The starting design is a nanobody that lies across a mostly helical face of its target, a DUF4259 domain-containing protein from Gammaproteobacteria. Every structure and change in binding described here is predicted, not measured.

Target: MAMGTWSFGNFDNDDAADHIAEIGQQLIGQIKEIIANDSKLEPDEPESAIVLCNMEILCCLVDGIKTRDVFLPLGPLPTGDTVKQWKEKYLTIWDSYIDGLAPDKEYKQLRRQIISETFDRFLFLVSYRESA

Starting binder: QVQLQESGGGLEQPGGSLRLSCATSGVDFDNAATGWYRQAPGKQRELVATFVTEDYISYADFVEGRFTISRDNAKNTVYLQMNGLRPEDTAVYYCHALLMDLETWTLDDYWGQGTQVTVSS

Folding the sequences together gives this model.
């Protein structure tokens, strides 16, 4: 193992790269597991929030690392087509249940916008990484 | 330098049409998501439409098929065709771009200065 470290930053070595890839795969794995179960996507279930949080965390890991000589490898990402399917399923379930929670009209609209943007930002990220 | 400049706003009657343009510089459309937002006085900025990838466009529900986003890659311009205008469409419309910075692998957001659309009876 001649070249496992390339600078003195915390992420400038193979062990750190393996670690962040494992974290990335855990975040993606939770999304996959939750989305596979329709009842966990109801808006008042805590797991439905984890899906959105994990996508945002994955985007933030990309956004937050501006000074590294190497990007943080998150491991295999889902395809763009997969993320489109996740978005459609999530919003279909969200749309069918949200009115039962009696939301303000403005809250409902802005929350739906945030959900949609969260998926679209992640879709852009995974679609770009696929073609790279 | 990324720059976004909107044009095409103005005053229209209900049921009328407008076409908004966003001239871009420093944006590679093969590596960007582009879109339109709007903001009326005293309200939060609302998503209108996003051209996310070549084969995926996202619209807000309130659009109801009345608006169409498109891009002309040769002219580096993003468009919003607005038909069936209503008084509630009155707002400043902003062009938006989301880019991947290839040197840092970060997602960067850019905004235009906005163009006013007014719909009155």
């Amino acid at each position: 193992m001649a070249m496992g470290t390339w600078s003195f930053g915390n992420f400038d070595n193979d062990d750190a790269a393996d670690h962040i890839a494992e974290i990335g795969q855990q975040l993606i794995g939770q999304i996959k597991e939750i989305i596979a179960n329709d009842s966990k996507l109801e808006p008042d279930e805590p797991e439905s929030a984890i899906v959105l949080c994990n996508m945002e965390i994955l985007c933030c890991l990309v956004d937050g690392i501006k000074t590294r000589d190497v990007f943080l490898p998150l491991g295999p990402l889902p395809t763009g087509d997969t993320v489109k399917q996740w978005k459609e399923k999530y919003l279909t379930i969200w749309d069918s249940y949200i009115d039962g929670l009696a939301p303000d009209k403005e809250y409902k609209q802005l929350r739906r916008q945030i959900i949609s943007e969260t998926f679209d930002r992640f879709l852009f990220l995974v679609s770009y990484r696929e073609s790279a | 330098q990324v720059q976004l400049q909107e044009s095409g706003g103005g005053l229209e009657q209900p049921g009328g049409s407008l076409r908004l343009s966003c001239a871009t510089s420093g944006v590679d459309f093969d590596n960007a998501a582009t879109g339109w937002y709007r903001q009326a006085p005293g309200k939060q900025r609302e998503l209108v439409a996003t051209f996310v990838t070549e084969d995926y466009i996202s619209y807000a529900d309130f659009v109801e098929g009345r608006f169409t986003i498109s891009r002309d890659n040769a002219k580096n311009t993003v468009y919003l065709q607005m038909n069936g205008l209503r008084p509630e469409d009155t707002a400043v419309y902003y062009c938006h771009a989301l880019l991947m910075d290839l040197e840092t692998w970060t997602l960067d957001d850019y905004w235009g200065q906005g163009t006013q659309v007014t719909v009155s009876s």

Numbering runs sequentially along each chain, without an antibody scheme. The binder's three CDR loops gather around the target's Phe124, while its framework meets the target helix carrying Gln113 and Glu117. Every swap is in the binder, and each mutant is compared with the reference, the best design so far.

Binder Ser58 hydrogen-bonds to target Lys87 and Asp120, and binder Leu107 rests against target Cys59, Arg121 and Phe124. Is S58D+L107M predicted to hold the target more firmly than the starting design does?

Result: Yes, more firmly, and this mutant becomes the reference. Asp58 forms a salt bridge with target Lys87, despite the like charge of Asp120 nearby. Met107 keeps leucine's contacts and also lies against target Asp63 and Leu125, while binder Asp55 loses its salt bridge to target Lys84. The new charge pair or methionine's flexible reach may help, but neither is tested alone.

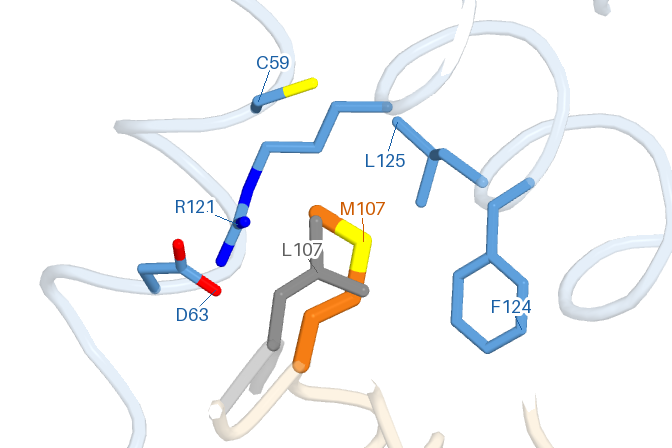
L107M, with the old side chain in gray, the new in orange, and target Cys59, Asp63, Arg121, Phe124 and Leu125 in blue. These views use one predicted model apiece and draw its polar contacts as dashes; a bond that most other predictions lack is treated as absent in the text.

Binder Tyr56, in CDR2, lies against target Lys84 and Leu123 and hydrogen-bonds to Lys87. What would you anticipate for binding with Y56T?

Result: A predicted decline. Threonine still touches target Lys84 and Leu123, but its hydrogen bond goes to Lys84. It probably lacks the reach and broad surface of the aromatic ring.

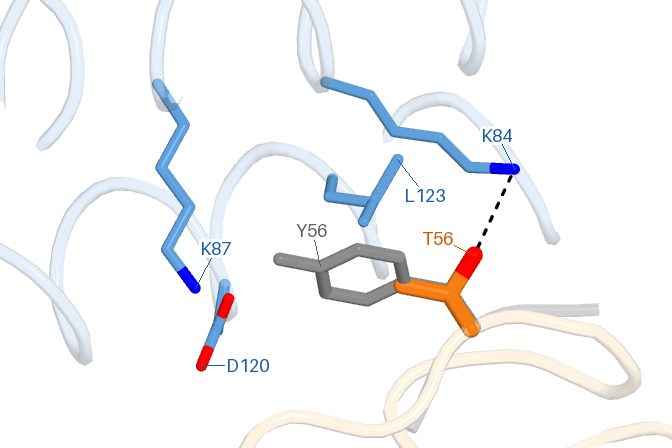
Y56T beside target Lys84, Lys87, Asp120 and Leu123.

Binder Val52, in CDR2, contacts target Asp120 and Leu123, while Leu99 in CDR3 only grazes target Phe124. How would V52S+L99Y change the interaction?

Result: It is expected to weaken it. Ser52 barely reaches target Leu123, and Tyr99 stays as peripheral as leucine. Lost packing at position 52 is the likelier cause, though the swaps are not separated.

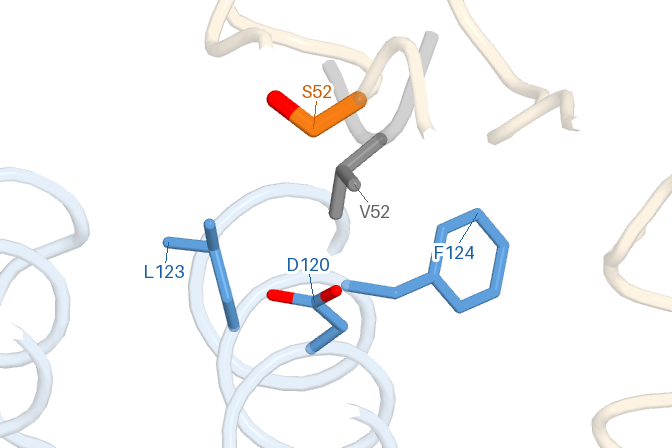
V52S near target Asp120, Leu123 and Phe124.

Binder Asp30, in CDR1, just brushes target Tyr128. What does D30L do to affinity?

Result: It leaves predicted affinity about the same, and the swap is not kept. Leucine makes the same glancing contact, so it probably buries little of its hydrophobic surface.

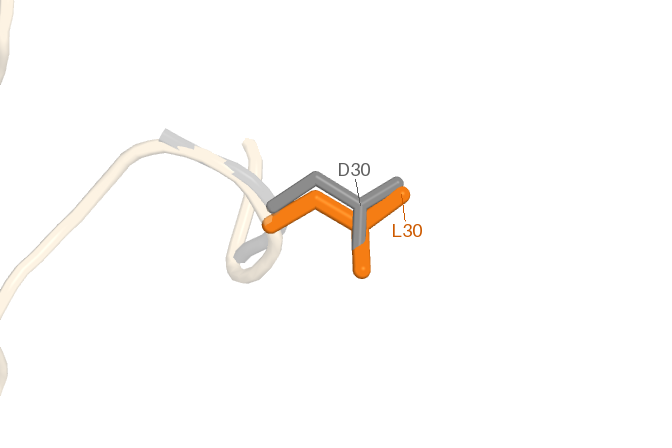
D30L, with no target residue close enough to draw.

Binder Ala33, in CDR1, sits against target Phe124, and Asp109 in CDR3 forms a salt bridge with target Arg121. Does A33V+D109V bind more tightly than the reference?

Result: No, it is predicted to bind far less tightly. Val33 still meets Phe124, but the salt bridge is gone and the binder shifts, losing framework hydrogen bonds to target Gln109 and Gln113. The missing charge, crowding at position 33, or both could be responsible.

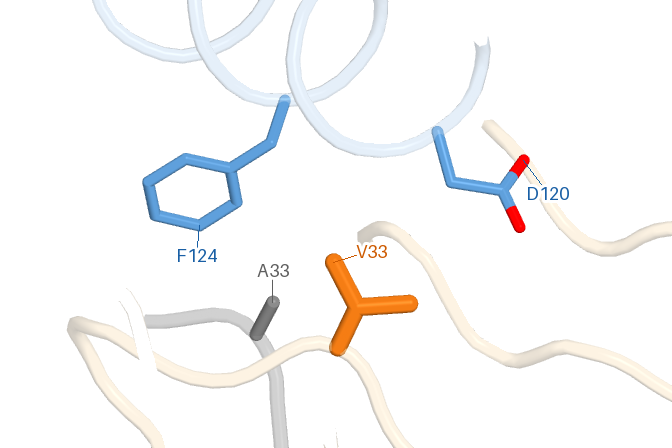
A33V next to target Asp120 and Phe124.

Binder Leu98, in CDR3, leans on target Arg121 and Phe124. Is L98Y better, worse or the same for binding?

Result: About the same in the prediction, so leucine stays. Tyrosine keeps both contacts and adds a hydrogen bond to Arg121, but binder Met100 and Trp105 lose some packing, which may cancel the gain.

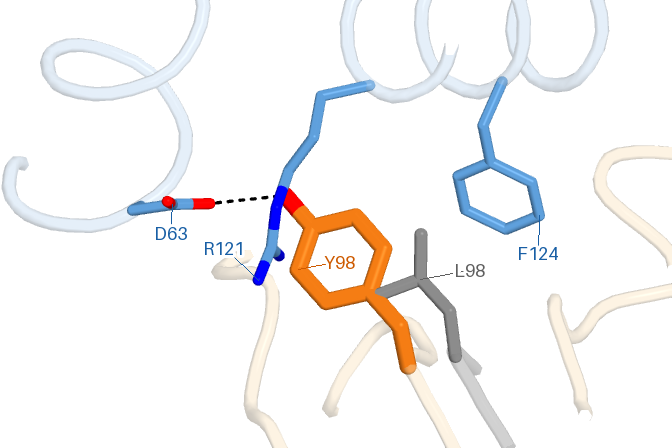
L98Y with target Asp63, Arg121 and Phe124.

Binder Ala33 touches target Phe124, while Thr104 in CDR3 skims target Asp69 and Val70. Does A33W+T104K leave the target more firmly bound?

Result: No, less firmly, as modelled. Trp33 reaches target Asp120 as well as Phe124, Lys104 finds no lasting partner, and several CDR3 contacts disappear. Both mutants that enlarge Ala33 fare poorly, which suggests limited room, although each carries a second swap.

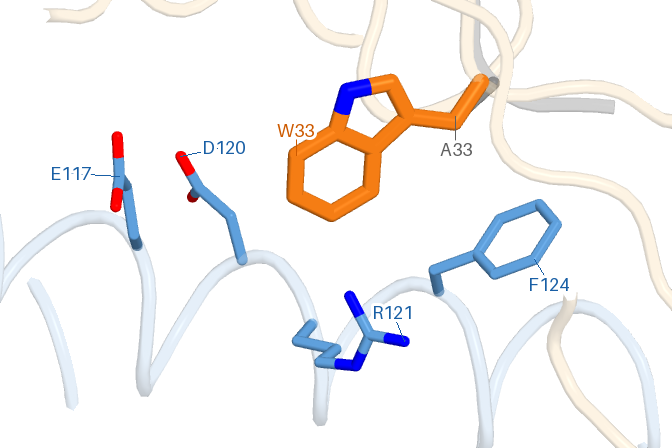
A33W among target Glu117, Asp120, Arg121 and Phe124.

In the reference, binder Leu102 in CDR3 has no consistent contact with the target. If you tried L102P, what would you expect?

Result: An improvement in predicted binding, and this mutant becomes the reference. Proline only grazes target Tyr128, so contacts do not explain the gain. Its ring restricts the backbone and may steady the loop in a suitable shape.

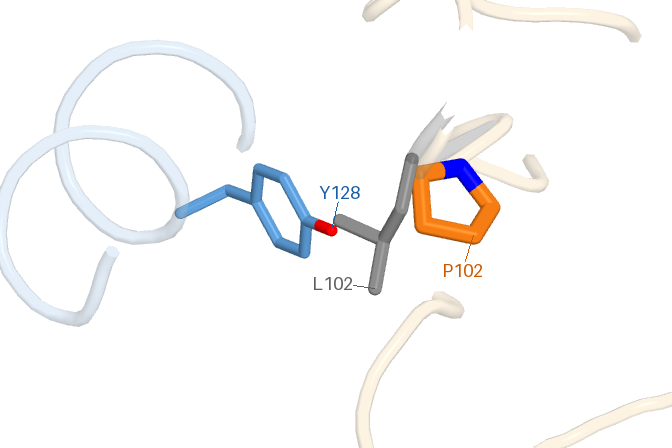
L102P near target Tyr128.

Binder Thr106, also in CDR3, rests against target Asp63 and Lys66. How would T106S affect the interaction?

Result: The computed interaction hardly changes, and threonine stays. Serine keeps only the Lys66 contact, suggesting that threonine's methyl group contributes little.

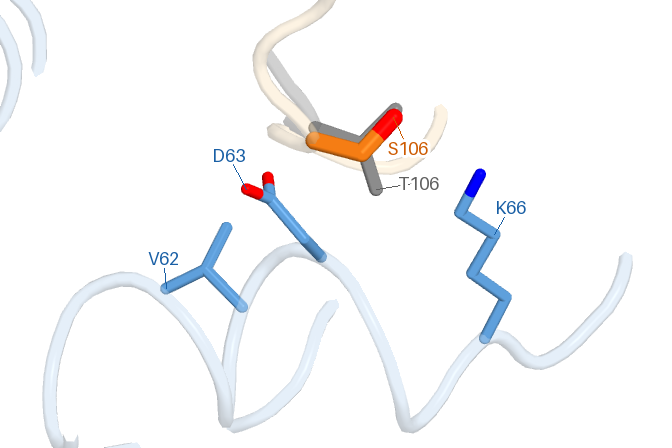
T106S beside target Val62, Asp63 and Lys66.

Binder Tyr56 still spans target Lys84 and Leu123, with its hydrogen bond to Lys87. What does Y56Q do to affinity?

Result: It greatly reduces predicted affinity. Glutamine touches Lys84 and Leu123 but misses that bond, and binder Asp58 loses its packing against target Asp120. As with threonine, a polar group alone seems a poor substitute for a rigid ring that positions a hydroxyl.

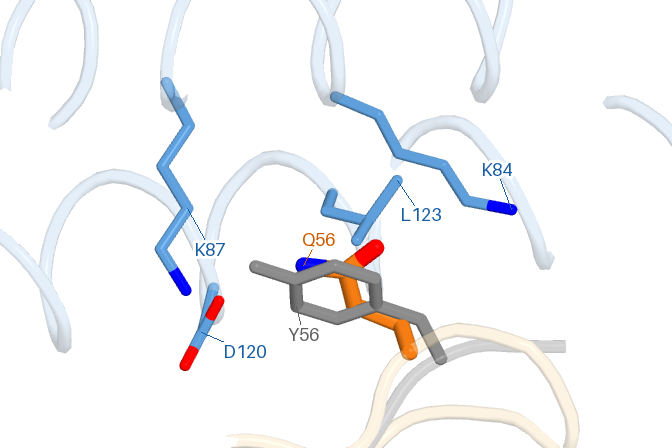
Y56Q with target Lys84, Lys87, Asp120 and Leu123.

Binder Asp58 pairs with target Lys87 and sits against Asp120, while binder Thr104 brushes target Val70. Does D58P+T104L bind more tightly than the reference?

Result: No, less tightly, by prediction. Leu104 gains contact with target Asp69, but Pro58 scarcely reaches either of aspartate's neighbours. Losing the salt bridge is a plausible cause, though backbone strain from proline or the second swap could contribute.

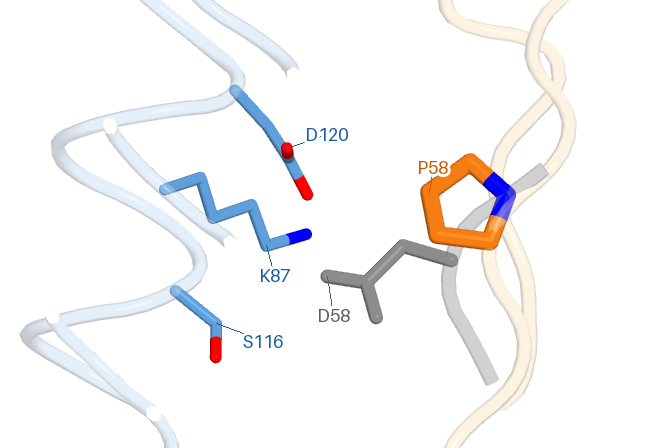
D58P near target Lys87, Ser116 and Asp120.

Binder Val52 now meets target Asp120, Leu123 and Phe124, and binder Thr106 meets target Asp63 and Lys66. Is V52T+T106E better, worse or the same as the reference?

Result: Worse for predicted binding, even though Glu106 forms a salt bridge with Lys66. Thr52 loses contact with Phe124. A hydroxyl may suit this hydrophobic patch poorly, as V52S also hints, but placing glutamate beside the acidic Asp63 could be costly too.

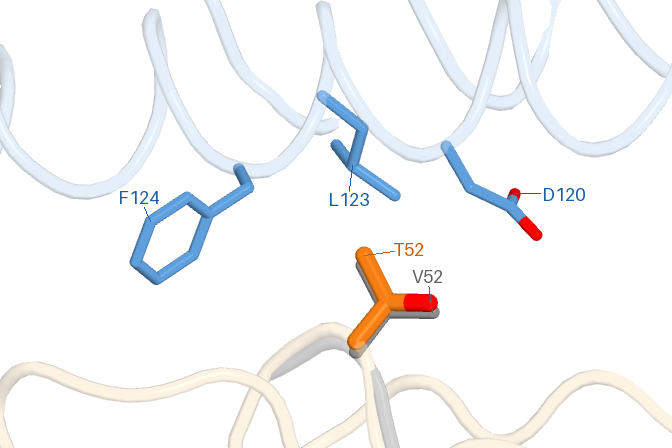
V52T beside target Asp120, Leu123 and Phe124.

Binder Met107 nestles among target Cys59, Arg121, Phe124 and Leu125, its backbone hydrogen-bonded to target Asp63. Does M107E hold the target more firmly?

Result: No, the modelled hold is far weaker. Glutamate keeps the backbone bond and gains a salt bridge to Arg121, but loses Cys59 and Leu125 and brings a like charge close to Asp63. The new pairing apparently cannot repay the cost of putting a charge in a largely nonpolar site.

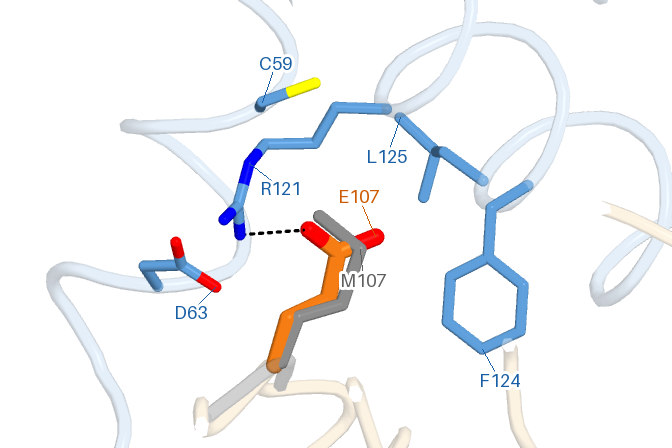
M107E among target Cys59, Asp63, Arg121, Phe124 and Leu125.

Binder Asn31, in CDR1, lies against target Tyr128. What outcome would you anticipate from N31V?

Result: Essentially no predicted change, so asparagine stays. Valine also lies against Tyr128, with small gains and losses elsewhere. This contact seems not to depend on polarity.

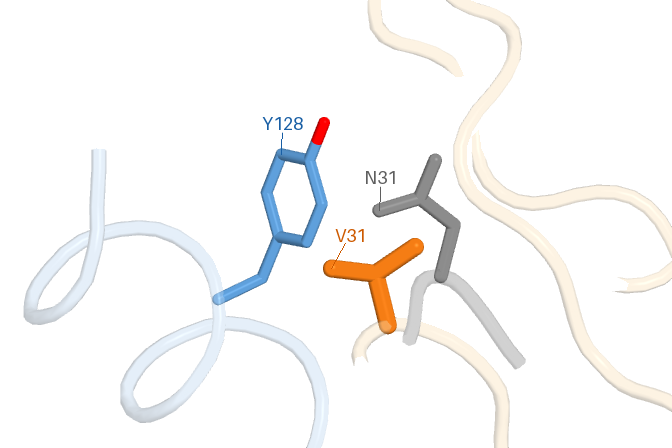
N31V next to target Tyr128.

Binder Thr106 remains in contact with target Asp63 and Lys66. How would T106L change the interaction?

Result: It is predicted to weaken it. Leucine touches the same residues, so the contacts offer no clear explanation. Since serine is tolerated, these charged neighbours may prefer a small hydroxyl-bearing side chain.

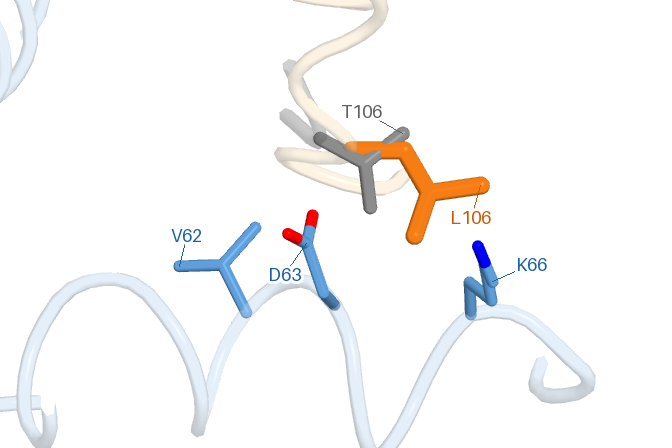
T106L with target Val62, Asp63 and Lys66.

Binder Trp105, in CDR3, spreads over target Phe71, Tyr128, Arg129 and Ala132. What does W105G do to affinity?

Result: It raises predicted affinity, and this mutant becomes the reference. Glycine only skims target Val62 and Phe71, but binder Glu103 gains a backbone-to-backbone hydrogen bond with target Val70, despite approaching the like-charged Asp69. Binder Met107 also settles against target Asp63. Removing the bulky ring and freeing the backbone may let the loop fit more closely.

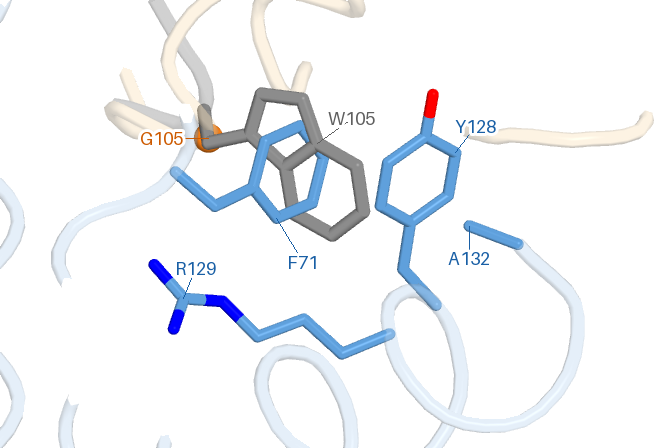
W105G near target Phe71, Tyr128, Arg129 and Ala132.

The best design overall carries S58D+L102P+W105G+L107M. It is predicted to bind far better than the starting design, and its interface is modelled with confidence.

Final binder: QVQLQESGGGLEQPGGSLRLSCATSGVDFDNAATGWYRQAPGKQRELVATFVTEDYIDYADFVEGRFTISRDNAKNTVYLQMNGLRPEDTAVYYCHALLMDPETGTMDDYWGQGTQVTVSS

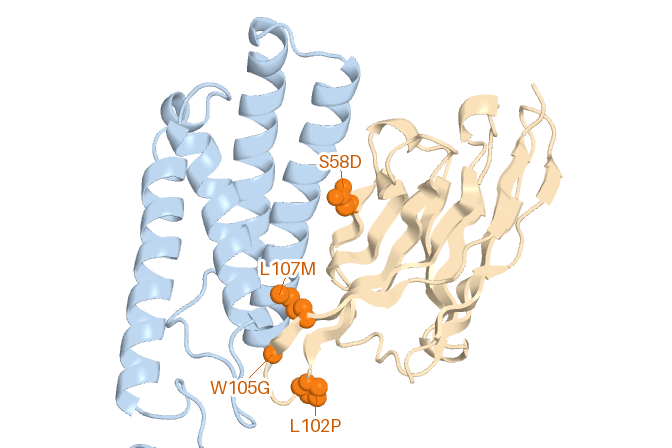
The whole final complex, with the target in pale blue, the binder in pale orange, and side chains that differ from the start as orange spheres.

Against this target, the predictions favor nonpolar cover for the patch around its Leu123, Phe124 and Leu125, supplied by binder Met107, Leu98, Met100 and probably Val52. Beside that patch they favor Tyr56, whose ring packs while its hydroxyl reaches target Lys87. Acidic residues at binder positions 58 and 109, facing target Lys87 and Arg121, and a small residue at 33 also look useful, though that evidence comes from paired swaps.

In CDR3, the predictions favor proline at 102 and glycine at 105, suggesting that loop shape matters more there than side-chain bulk, along with threonine or serine at 106. They argue against a negative charge at 107, a non-aromatic polar residue at 56 and leucine at 106, and show no benefit from the hydrophobic swaps at positions 30 and 31 on the binder's rim.